Engineer: The binder, an antibody Fv, covers a surface made almost entirely of strands on a DUF6941 family protein from Micrococcus luteus.

The target sequence is MENSSPQEPVLDYAFLAEYARVEGNSLTAVGASFTLLEVPSLPLSTTIYVAGRFRAPEHGDPFAVTVTAGKADDEAAISMSATFDPKTAMHPYRDRVGITFAVGLPVQLATTGLKQISILIDDQPARDLYFEVMGPDAAAE

The starting design is VH: EVHLLESGGNLVQPGGSLRLSCAASGFTFDNTFMSWVRQAPGKGLEWVSGVSGDDKYKDYADAVKGRFTITRDNSKNTLYLQMNSLRAEDTAIYYCAKIENSFGGHMPISWGQGTLVTVSS VL: DIQMTQSPSSLSASVGDRVTITCQASQDVYFQLAWYQQKPGKAPELRIYDADRLDTGVPSRFSGSGSGTDFTFTISSLQPEDIATYYCQQLRQIPYTFGPGTKVDIK

Analyst: Numbering is sequential along each chain. Binder residues are marked heavy or light; all others are the target's. Every structure, gain, loss and tie here is computed, not measured.

Engineer: Does heavy p.Tyr57Gln make the binder less sticky toward the target?

Analyst: No, it is predicted to become stickier. In CDR-H2, tyrosine hydrogen-bonds to Ser45 and rests against Pro106 and Gln108. Glutamine keeps touching Gln108 and bonds instead to the backbone of Pro106 and Gln108, which probably suits its slim amide. Heavy Lys58 and Asp59 also gain bonds to Gln108. This becomes the best design so far, the base for the next candidate.

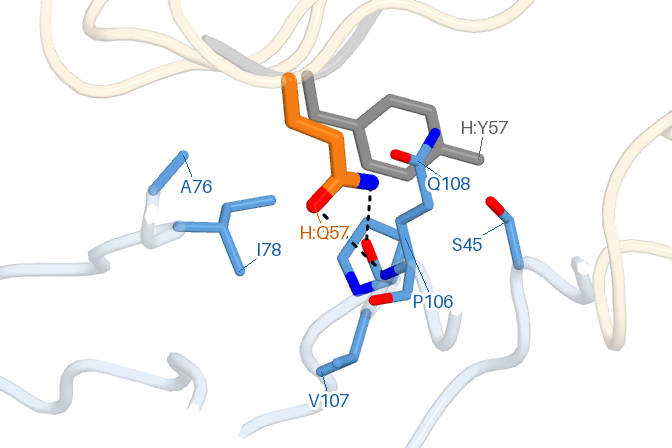
Heavy p.Tyr57Gln near Ser45, Pro106 and Gln108, with the old side chain gray, the new one orange and target residues blue. These views use one predicted model apiece and draw its polar contacts as dashes; the text follows the consensus of the predictions, so the two can differ.

Engineer: True or false: light p.Phe31Pro would cost some binding.

Analyst: True, and the predicted loss is large. Either residue contacts Tyr19, but neighbouring light Tyr30 loses its packing against Glu18 and Tyr19. Proline's constrained backbone may distort CDR-L1, so phenylalanine stays.

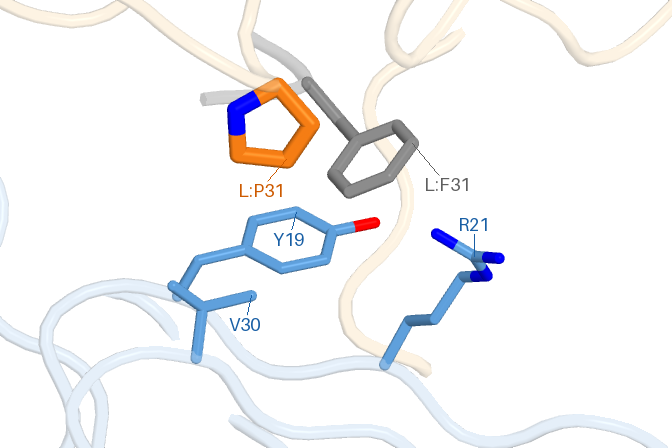
Light p.Phe31Pro beside Tyr19, Arg21 and Val30.

Engineer: How would you describe the impact of light p.Arg92Ser?

Analyst: Strongly negative, by prediction. This CDR-L3 arginine forms a salt bridge with Glu18 and hydrogen bonds to Glu18 and Thr47, some through its own backbone. Serine only grazes Thr47, and light Leu91 loses its bond there too. The loop seems to lose its backbone anchorage, and the mutation is dropped.

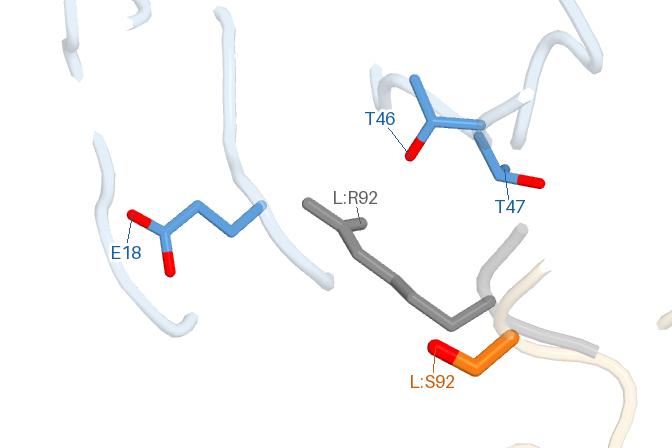
Light p.Arg92Ser with Glu18, Thr46 and Thr47.

Engineer: Does heavy p.Ser102Leu + light p.Tyr96Glu make the binder stick better?

Analyst: No, modelled binding worsens, so neither is kept. Heavy position 102 only brushes Ala102 and Val103 either way, while light position 96 loses faint contact with Thr47 and Pro106. These contacts explain little, and neither mutation can be blamed alone.

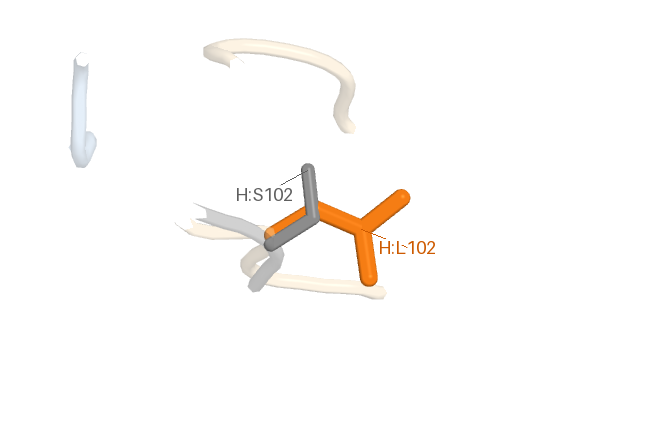
Heavy p.Ser102Leu, with no target residue close enough to draw.

Engineer: Which way does affinity move with heavy p.Asn31His?

Analyst: Downward, in the prediction. In CDR-H1, asparagine lies against Met80 and Ser81 and hydrogen-bonds to the Ser81 backbone. Histidine touches Ser79 instead, its ring perhaps too bulky to make that bond. Asparagine stays.

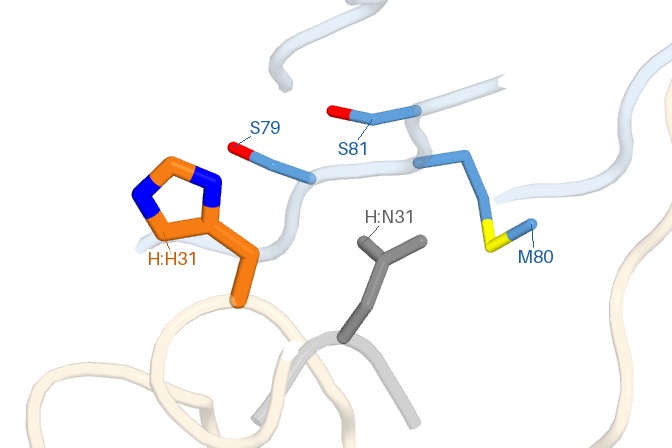
Heavy p.Asn31His alongside Ser79, Met80 and Ser81.

Engineer: Does light p.Leu91Pro + p.Arg92Met enhance affinity over the best design so far?

Analyst: No, predicted affinity is greatly diminished, and the pair is discarded. Both original residues bond to Thr47, but the candidate cannot be placed reliably, so its contacts are unknown. Proline lacks a backbone NH and methionine lacks arginine's charge; either could matter.

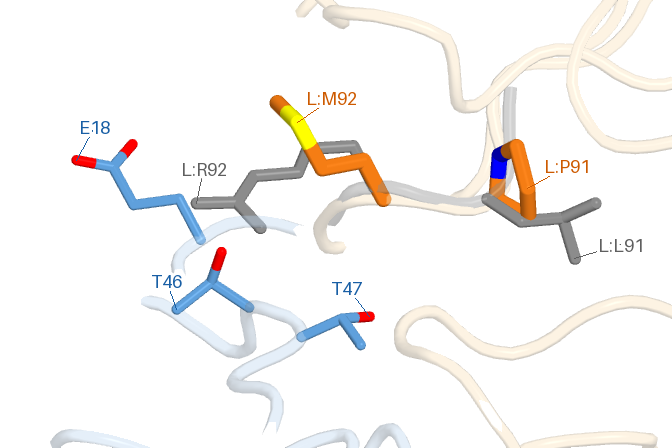
Light p.Leu91Pro + p.Arg92Met laid onto the earlier design's pose, near Glu18, Thr46 and Thr47.

Engineer: With light p.Asp50Asn, is the binder less sticky?

Analyst: Yes, it is expected to be. This CDR-L2 position keeps its backbone hydrogen bond to Arg21, but light Gln32 loses its bond to Tyr49. Removing a negative charge beside Arg21 may also hurt. Aspartate remains.

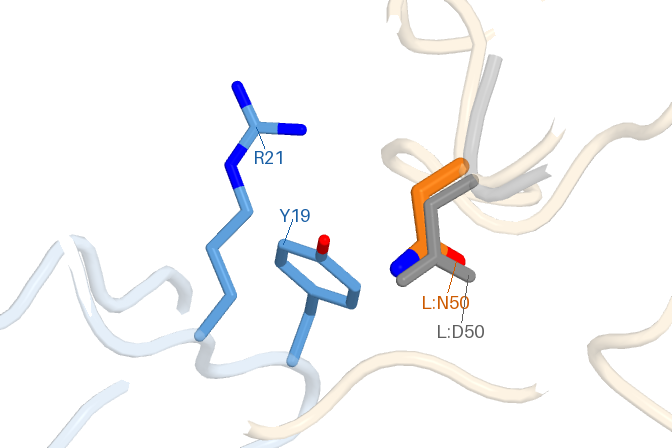
Light p.Asp50Asn next to Tyr19 and Arg21.

Engineer: True or false: heavy p.Gly53Glu + p.Gly104Glu would cost binding.

Analyst: False; it gains predicted binding. Heavy Gly53 has no stable contact, whereas glutamate leans on Ser79 and bonds to its backbone. In CDR-H3, heavy Glu104 preserves glycine's backbone pairing with Val22 and Ala102 and adds packing against Val22. Both seem to fill unused space, though their shares cannot be separated. This is now the best design so far.

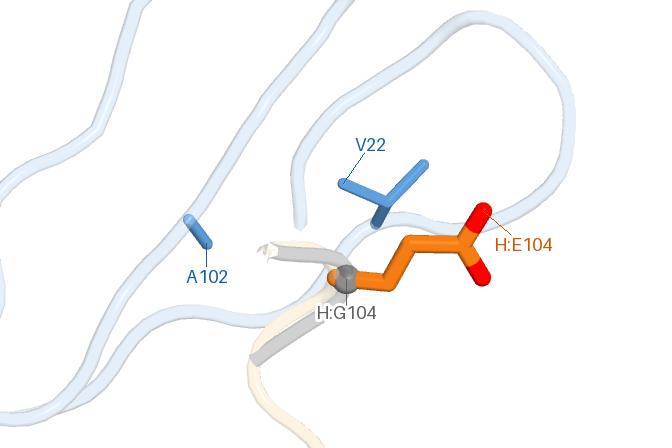
Heavy p.Gly104Glu with Val22 and Ala102.

Engineer: What is the impact of heavy p.Asn101Glu?

Analyst: Negligible, most likely, according to the prediction. This CDR-H3 asparagine sits against Met80 and bonds to the backbone of the target's Gly104. Glutamate keeps only the Met80 contact, suggesting the bond contributes little. The mutation is not carried forward.

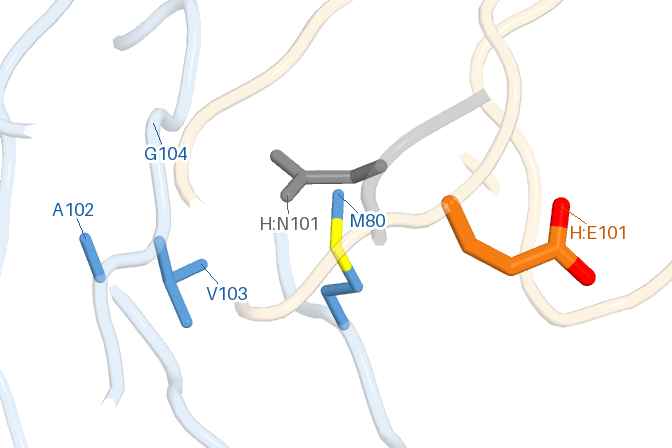
Heavy p.Asn101Glu near Met80, Val103 and Gly104.

Engineer: Does light p.Arg92Lys improve binding?

Analyst: No, computed binding stays roughly where it is, and arginine is kept. Lysine gives up the Glu18 interactions, but its backbone still bonds to Thr47 and now to Thr46. Unlike serine, it preserves the backbone pairing, which may matter more than the salt bridge.

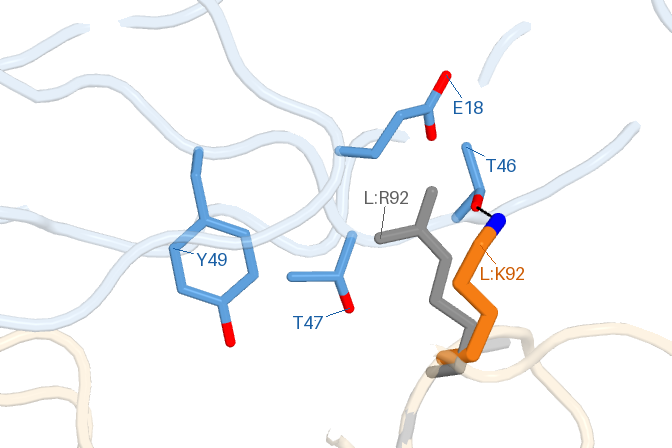
Light p.Arg92Lys among Glu18, Thr46, Thr47 and Tyr49.

Engineer: Where does affinity go with light p.Arg92Asn?

Analyst: Nowhere; predicted affinity stays put, as does the best design so far. Asparagine also loses Glu18 while holding Thr47 through its backbone, and light Gln93 gains contact with Thr46. Positive charge therefore looks dispensable here, although the contacts leave unclear why serine lets go.

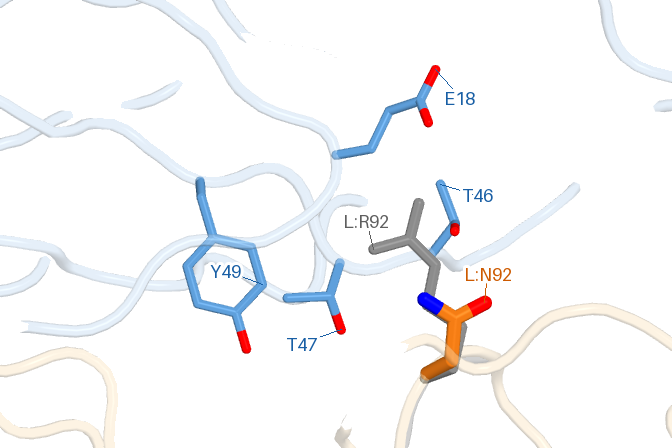
Light p.Arg92Asn among Glu18, Thr46, Thr47 and Tyr49.

Engineer: Does light p.Tyr96Met show enhanced affinity?

Analyst: No, it is modelled as comparable and is not adopted. Tyrosine and methionine both just skim Pro106, so the aromatic ring seems unnecessary at this fringe of the interface.

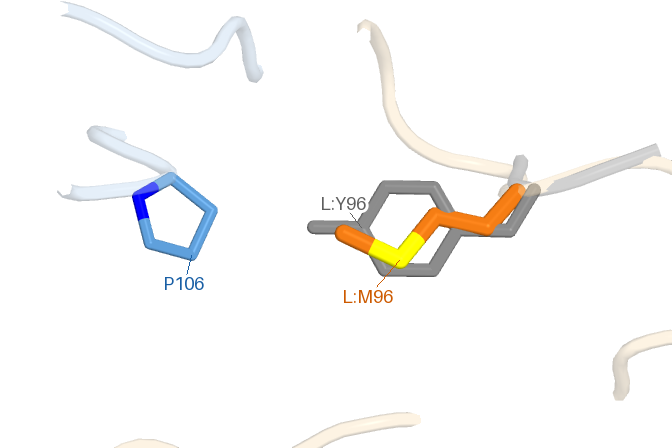
Light p.Tyr96Met near Pro106.

Engineer: Is the binder less sticky with heavy p.Asn101Gly + light p.Gln32Ala?

Analyst: No, it is predicted to be about equally sticky. Glycine loses the bond to the target's Gly104 and scarcely reaches Met80. In CDR-L1, alanine gives up glutamine's bonds to Thr47 and Tyr49 and most of its packing, including against Tyr19. The contacts do not explain why this costs so little. Neither mutation is kept.

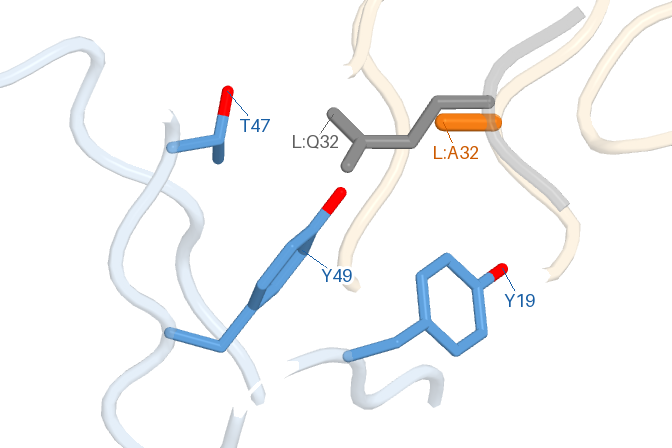
Light p.Gln32Ala facing Tyr19, Thr47 and Tyr49.

Engineer: True or false: heavy p.Asn101Ile would cost binding.

Analyst: False; computed binding rises. Isoleucine forgoes the bond to the target's Gly104 but packs against Pro106 as well as Met80. Since glutamate, and glycine in its pair, make little difference, the gain plausibly comes from filling a hydrophobic patch. Heavy Glu53 also gains contact with Met80, and light Asp50 a salt bridge with Arg21. This becomes the best design so far.

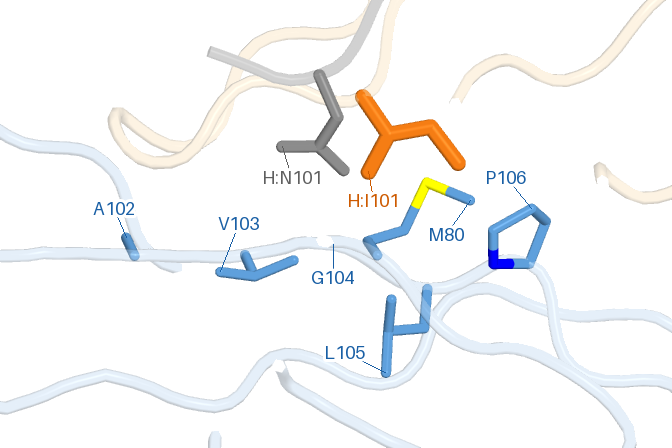
Heavy p.Asn101Ile with Met80, Gly104 and Pro106.

Engineer: How would you describe the impact of heavy p.Glu53Asp?

Analyst: Probably negligible, as modelled. The shorter aspartate loses Ile78 but retains the bond to the Ser79 backbone and the packing against Ser79 and Met80. New contacts from heavy Asp54 to Ala77 and heavy Lys56 to Ala76 may compensate. Glutamate stays.

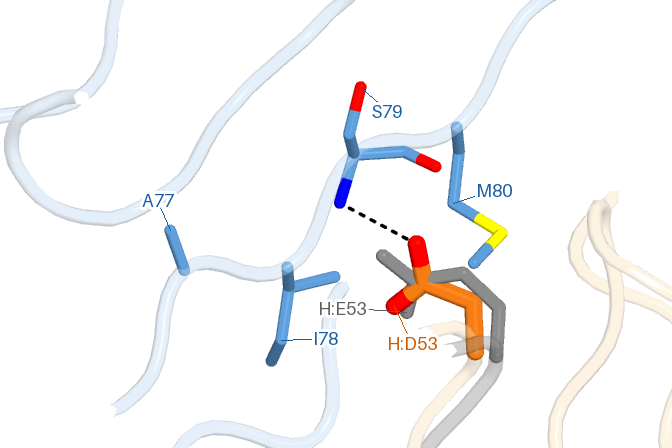
Heavy p.Glu53Asp along Ile78, Ser79 and Met80.

Engineer: Which design is best overall?

Analyst: The one carrying heavy p.Gly53Glu + p.Tyr57Gln + p.Asn101Ile + p.Gly104Glu, with the light chain unchanged. It is predicted to bind far better than the start, with a confidently modelled interface.

Its sequence is VH: EVHLLESGGNLVQPGGSLRLSCAASGFTFDNTFMSWVRQAPGKGLEWVSGVSEDDKQKDYADAVKGRFTITRDNSKNTLYLQMNSLRAEDTAIYYCAKIEISFEGHMPISWGQGTLVTVSS VL: DIQMTQSPSSLSASVGDRVTITCQASQDVYFQLAWYQQKPGKAPELRIYDADRLDTGVPSRFSGSGSGTDFTFTISSLQPEDIATYYCQQLRQIPYTFGPGTKVDIK

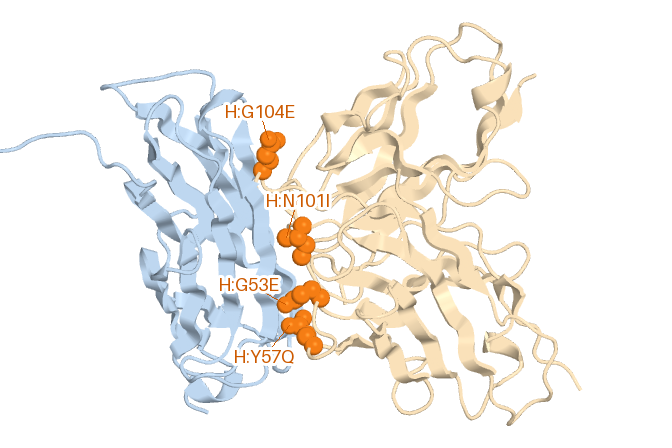
The final complex, with the target pale blue, the binder pale orange and side chains that differ from the start as orange spheres.

Engineer: What does this target want from a binder?

Analyst: The predictions favor hydrogen bonds along its strands, supported by hydrophobic packing. In the heavy chain, that means Asn31 at Ser81, Gln57 at Pro106 and Gln108, and a hydrophobic Ile101 over Met80 and Pro106. Either acid suits heavy position 53, with Glu53 gaining only in combination with heavy Glu104. Heavy Phe103, never varied, nestles among Val65, Val67, Met80 and Phe84, while the backbone of heavy 103 to 105 pairs with Ala102.

In the light chain, the predictions favor Phe31 against Tyr19, an acidic Asp50 near Arg21, and backbone pairing with Thr47 at position 92, which arginine, lysine and asparagine all support. They disfavor histidine at heavy 31, proline at light 31, asparagine at light 50 and serine at light 92, along with the pairs light Pro91 with Met92 and heavy Leu102 with light Glu96.